The target was a TetR family transcriptional regulator from Lactobacillaceae.

Target sequence: MTGKTNDTKNEIIQATIRLISKNGYQQISLRNLLGSLKLTTGSFYKHFQNKEDLFRTVTKIVSAKLSNQAERTVITKNNNPLDALVALGGFMVQQFEFQPNLMDFLFFNEGIGDAYHSTGPTNFPLLDYTHQLVGEVASCYPISDSENDLFIKIWSFIQGYGILIRHKTVTYDEKLLRKAATELIGVN

Starting minibinder sequence: MTKEEKQELLAALERVKEESQEAADRLGGPDSEEPRAIYKAAVKLHFLLEDDDDMADEARAFLKRLS

Every structure and binding outcome described here is a prediction, with no experimental measurement behind it.

## Trial 1: F47G

F47G removed an aromatic ring from the binder's second helix. In the starting design, F47 lay against target residues K65, L66, Q99 and L102, and its backbone formed a hydrogen bond with K65.

The variant was predicted to bind far more weakly than the start, which remained the running best. It could not be placed reliably on the target. Glycine probably left the nonpolar surface of the two target leucines uncovered, and may also have loosened the helix.

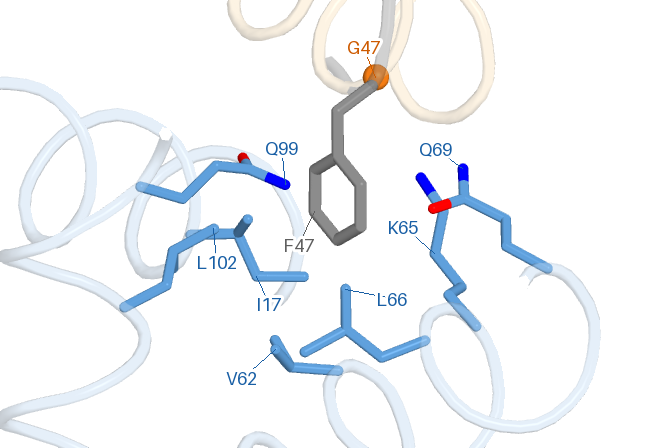
F47G laid onto the earlier pose, with the old side chain gray, the new residue orange and target residues including K65, L66, Q99 and L102 blue. The close-ups each come from a single predicted structure, whose polar contacts are dashed; the description keeps to bonds found in a majority of the models.

## Trial 2: Y39K

Y39K exchanged a second-helix tyrosine, which rested against target F98, for a flexible, positively charged lysine.

Computed binding went up sharply, and this variant became the running best. K39 still touched F98, and binder V43, one turn along the helix, now reached that ring too. The slimmer side chain may have let the helix settle more closely against F98, since lysine can lay its carbon chain along a ring while keeping its charge in water.

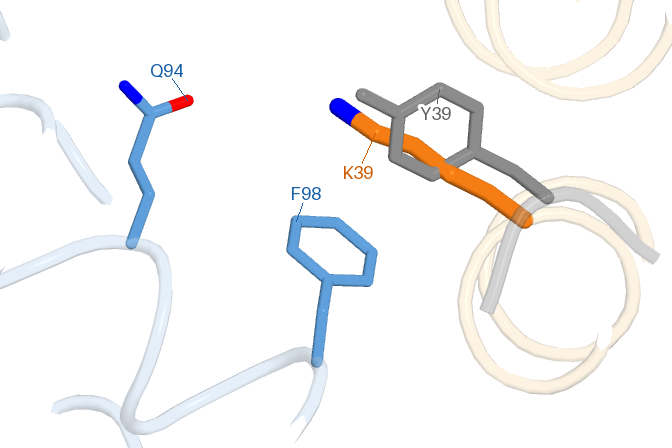
Y39K beside target residues Q94 and F98.

## Trial 3: D52H

D52H altered the loop between the binder's second and third helices. D52 touched target Q14 and R18 and formed a salt bridge with the arginine.

This design ranked lower than the running best and was set aside. H52 kept both neighbours and made a hydrogen bond to the backbone of Q14, while binder D54 took up a salt bridge with R18. These contacts apparently did not make up for losing the negative charge at position 52.

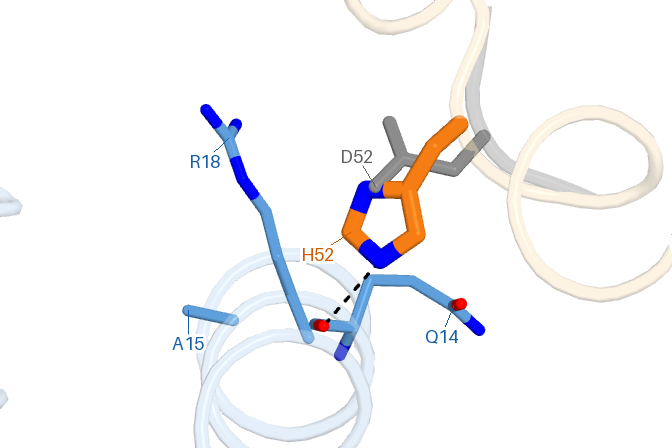
D52H with target residues Q14, A15 and R18.

## Trial 4: M55W

In the third helix, M55W put tryptophan in place of a methionine that leaned on target R18.

The result was predicted to bind much worse, so M55 stayed. W55 still met R18, but binder L48 lost its contacts with target I17, R18 and S21. The bulky, rigid indole probably propped this side of the interface apart, keeping its own contact at a neighbour's expense.

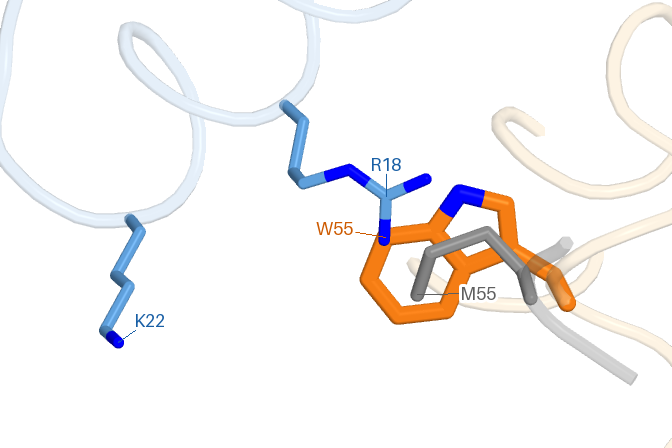
M55W near target residues R18 and K22.

## Trial 5: K39F

K39F returned an aromatic ring, without tyrosine's hydroxyl, to the position where the binder's lysine touched target F98.

Computed binding went down, and the lysine was retained. F39 contacted F98, and binder K40 gained a salt bridge with target E97 but left target P100. Binder V43 also lost F98, and binder E50 no longer nestled against target K65. As with tyrosine, a ring at position 39 coincided with V43 being off F98, suggesting that it seated the helix less favorably.

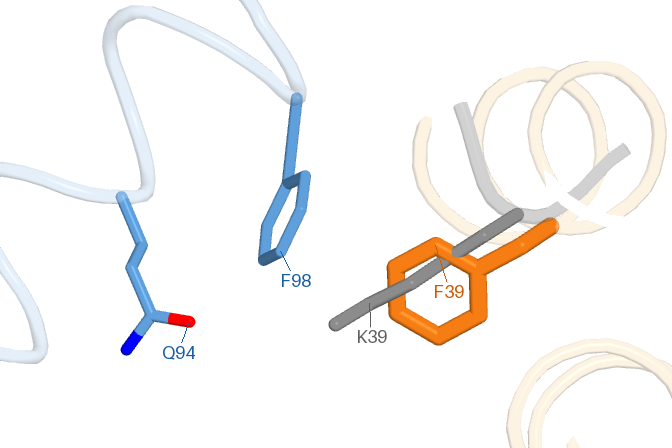
K39F alongside target residues Q94 and F98.

## Trial 6: F47D

F47D introduced a short acidic side chain. In the running best, F47 touched target V62, K65, L66, Q99 and L102 and retained its backbone hydrogen bond to K65.

The mutation ranked far lower and was dropped. No dependable binding geometry emerged. Although aspartate could in principle pair with K65, burying its charge beside valine and leucines would probably cost more than that pairing returned.

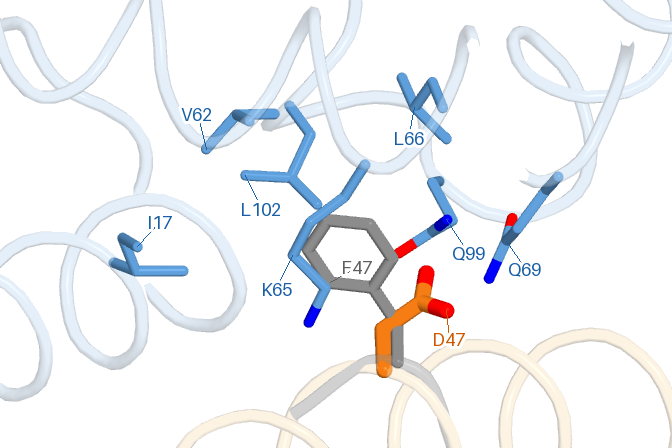
F47D superimposed on the earlier pose, among target residues including V62, K65, L66 and L102.

## Trial 7: F47H

F47H substituted an imidazole for the phenyl ring that sat among target V62, K65, L66, Q99 and L102.

Predicted binding was much weaker, leaving the running best unchanged. The modelled complex was too uncertain to assign contacts. Histidine is flat and aromatic but smaller and more polar than phenylalanine, so aromatic character alone seemed insufficient for this patch.

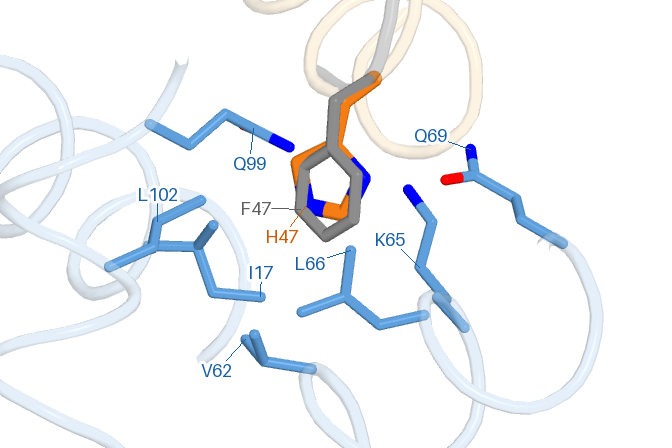
F47H placed on the earlier pose, with target V62, K65, L66, Q99 and L102 among the residues drawn.

## Trial 8: K44M

K44M replaced a second-helix lysine with an uncharged side chain of similar reach. K44 only grazed target S21, F98 and Q99.

The variant was predicted to bind more tightly and became the running best, carrying both Y39K and K44M. M44 settled against target S21 and K22, while binder F47 gave up its contact with target V62. Methionine probably suited the carbon chain of K22, and removing a positive charge near that lysine may have eased repulsion.

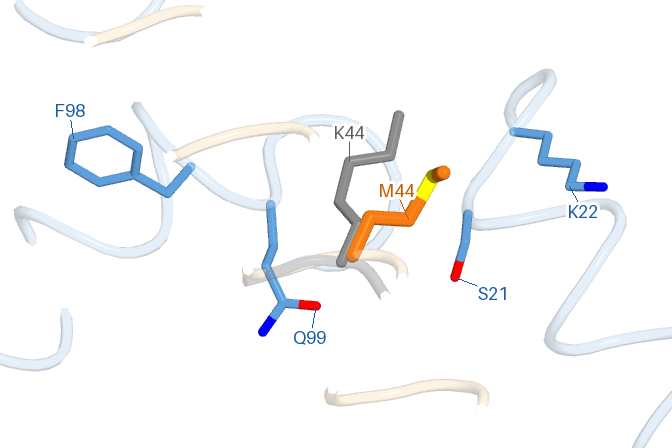
K44M with target residues S21, K22, F98 and Q99.

## Trial 9: V43L

V43L lengthened a nonpolar side chain in the second helix by one carbon. The valine fitted against target F98 and Q99.

Computed binding fell steeply, and V43 was kept. The variant had no trustworthy position on the target. Leucine generally favors helices more than valine does, so crowding at a close-fitting part of the interface seemed likelier than damage to the helix.

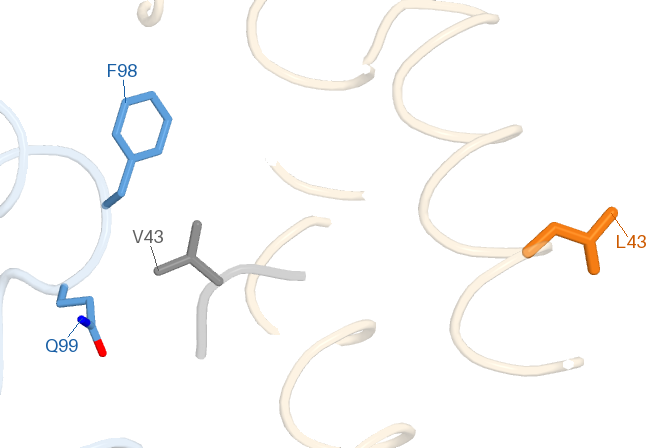
V43L overlaid on the earlier pose beside target F98 and Q99.

## Trial 10: D54F

D54F placed a large hydrophobic ring in the third helix, where aspartate made only glancing contact with target R18.

This variant ranked far below the running best and was not carried forward. Its placement was uncertain, and the old residue's slight contact did not explain so large an effect. D54 may have helped through longer-range attraction to R18, or by stabilizing the beginning of its helix.

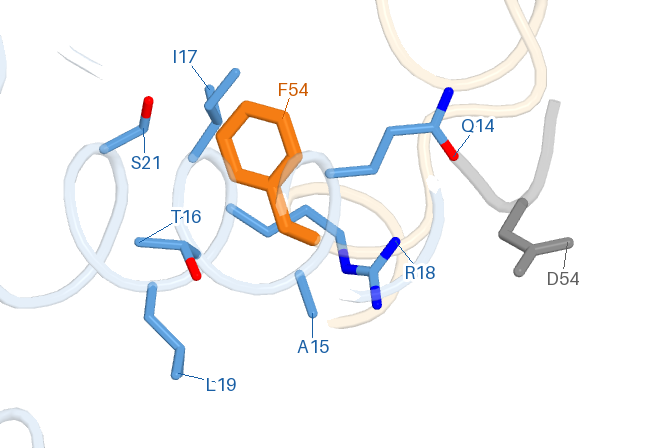
D54F laid onto the earlier pose near target residues including Q14, I17, R18 and S21.

## Trial 11: E50K

E50K reversed a charge near the end of the second helix. E50 lay against target K65 and formed a salt bridge with it.

The design was predicted to bind far worse, so the glutamate remained. The binder adopted a different pose, in which K50 had no consistent target partner. Replacing attraction to K65 with repulsion probably disfavored the earlier arrangement.

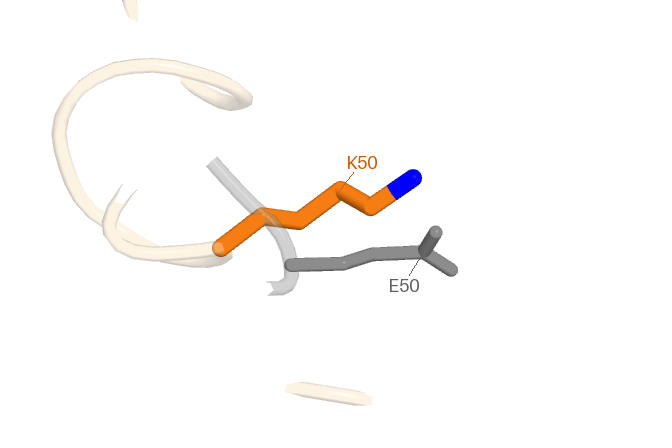
E50K with the old binder laid onto the new pose and no target residue near enough to draw.

## Trial 12: F47L

F47L kept position 47 hydrophobic while removing its ring. F47 contacted target K65, L66, Q99 and L102, with a backbone hydrogen bond to K65.

A large drop in computed binding followed, and phenylalanine stayed. The prediction did not settle on a reliable complex. Hydrophobicity alone was apparently not enough, perhaps because the smaller, branched leucine could not cover the surface spanned by a flat ring.

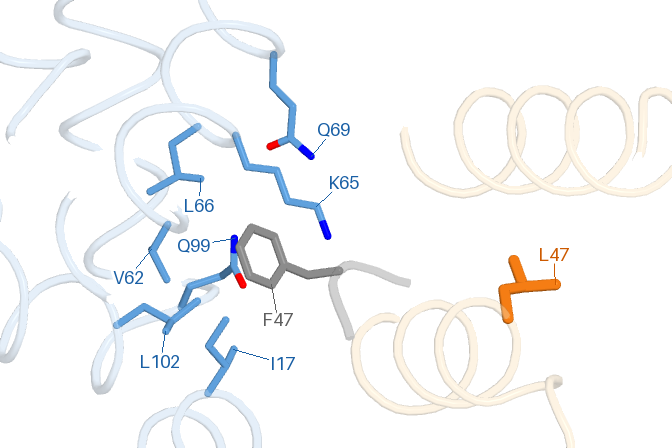
F47L set on the earlier pose amid target residues including K65, L66, Q99 and L102.

## Trial 13: E58Q

E58Q neutralized a third-helix glutamate with little change in shape. E58 formed a salt bridge with target K22.

The variant was predicted to bind much more weakly and was discarded. Its contacts could not be assigned with confidence. Glutamine can form hydrogen bonds but not ion pairs, which pointed to the negative charge as the useful feature here.

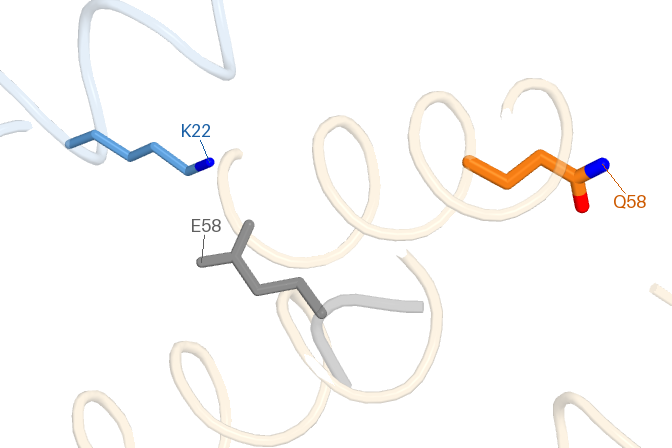
E58Q superimposed on the earlier pose next to target K22.

## Trial 14: K39L

K39L put a branched, nonpolar side chain where the binder's lysine ran alongside target F98.

It ranked far lower, and the running best kept K39. L39 still touched F98, but the pose shifted: binder M44 lost target S21 and K22, and binder L48 lost target R18. Every residue tried at position 39 reached F98, so that contact alone could not explain the preference. Lysine's flexibility, its charge or both may have helped seat the rest of the helix.

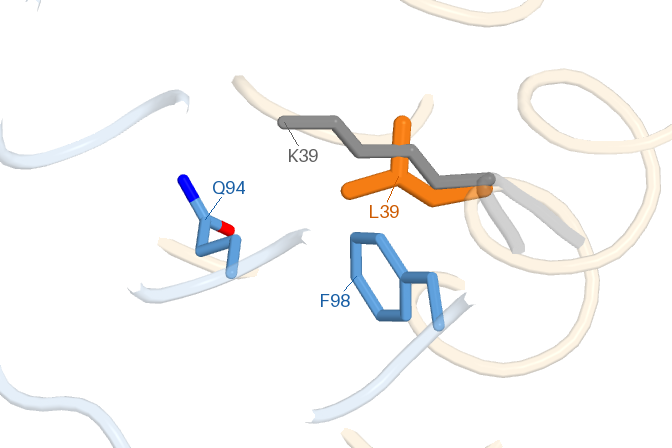
K39L near target Q94 and F98, with the old binder laid onto the new pose.

## Trial 15: M55T

M55T installed a short, polar threonine in place of the third-helix methionine that reached target R18.

Computed binding went down a long way, and the mutation was not kept. The binder took another pose, with no persistent target contact from T55. Threonine was probably too short to reach R18, and it is also less suited to helices. Together with M55W, this suggested a need for length without great bulk.

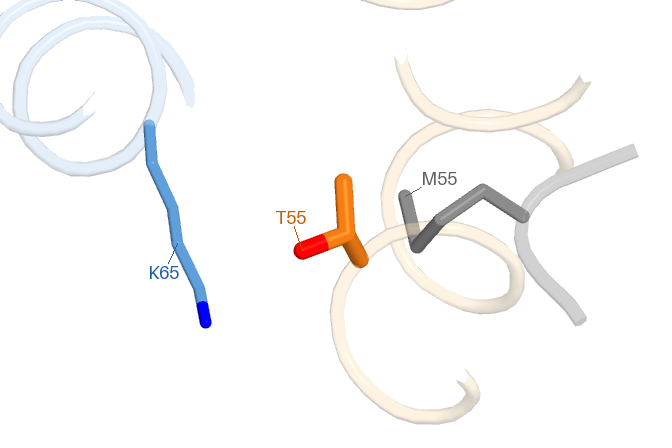
M55T and target K65, with the old binder overlaid on the new pose.

## Trial 16: F47Y

F47Y added a hydroxyl to the binder ring that lay among target K65, L66, Q99 and L102.

The tyrosine variant was predicted to bind far more weakly, and F47 was retained. No well-defined complex was obtained. The tip of the ring may have had neither room for a hydroxyl nor a suitably placed hydrogen-bond partner, consistent with a site selective for both shape and nonpolar character.

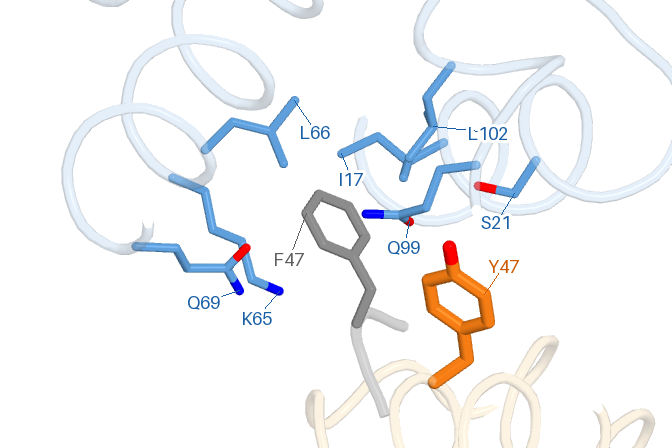
F47Y on the earlier pose, with target residues including I17, S21, L66, Q99 and L102.

## Trial 17: K40I

K40I exchanged a second-helix lysine for a shorter, branched isoleucine. K40 rested on target F98 and P100.

The design ranked much lower, so the running best stood. Its arrangement on the target was unresolved. Isoleucine branches close to the backbone and may have fitted poorly there, and it would also forfeit any attraction to nearby target E97.

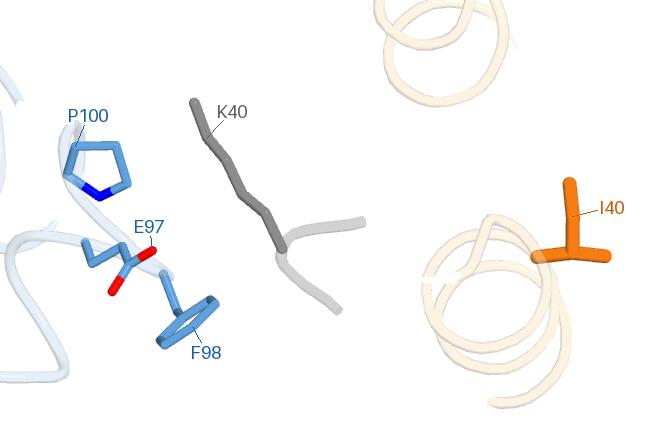
K40I laid onto the earlier pose beside target E97, F98 and P100.

## The best design and the target's preferences

The highest-ranked design was the variant from trial 8, carrying Y39K and K44M. It was predicted to bind far more tightly than the start, with a confidently modelled interface.

Final sequence: MTKEEKQELLAALERVKEESQEAADRLGGPDSEEPRAIKKAAVMLHFLLEDDDDMADEARAFLKRLS

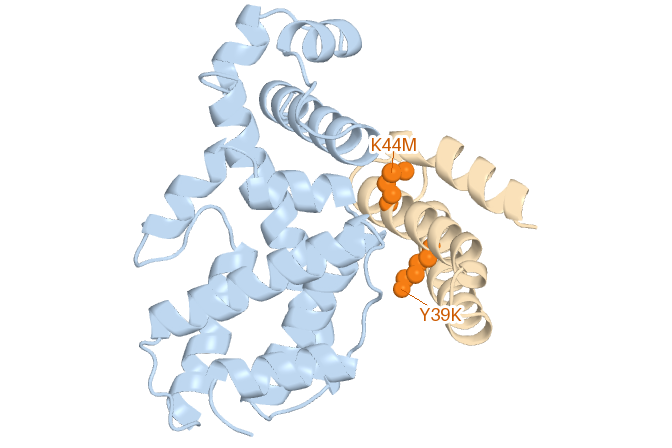
The whole final complex, with the target pale blue, the binder pale orange and the side chains changed by Y39K and K44M as orange spheres.

The predictions favored an interface carried by closely fitted nonpolar side chains on the binder's second helix. Phenylalanine at 47, against target K65, L66, Q99 and L102, far outranked every replacement tried. A compact valine at 43 suited target F98 and Q99, and methionine at 44 suited target S21 and K22 better than lysine did. Binder L48 covered target I17, R18 and S21, although it was never varied. Long, flexible side chains were preferred nearby: lysines at 39 and 40 around target F98, and methionine at 55 against target R18.

Around these contacts, the predictions favored acidic binder residues facing the target's positive charges, with E50 and D51 at K65, D52 at R18 and E58 at K22. Binder R36 also paired with target E97, though neither it nor D51 was varied. The changes to avoid, by these predictions, were removing or reversing the negative charge at binder positions 50, 52, 54 or 58, adding bulk at 43 or 55, shortening 55, replacing F47, and trading the lysines at 39 or 40 for hydrophobic residues.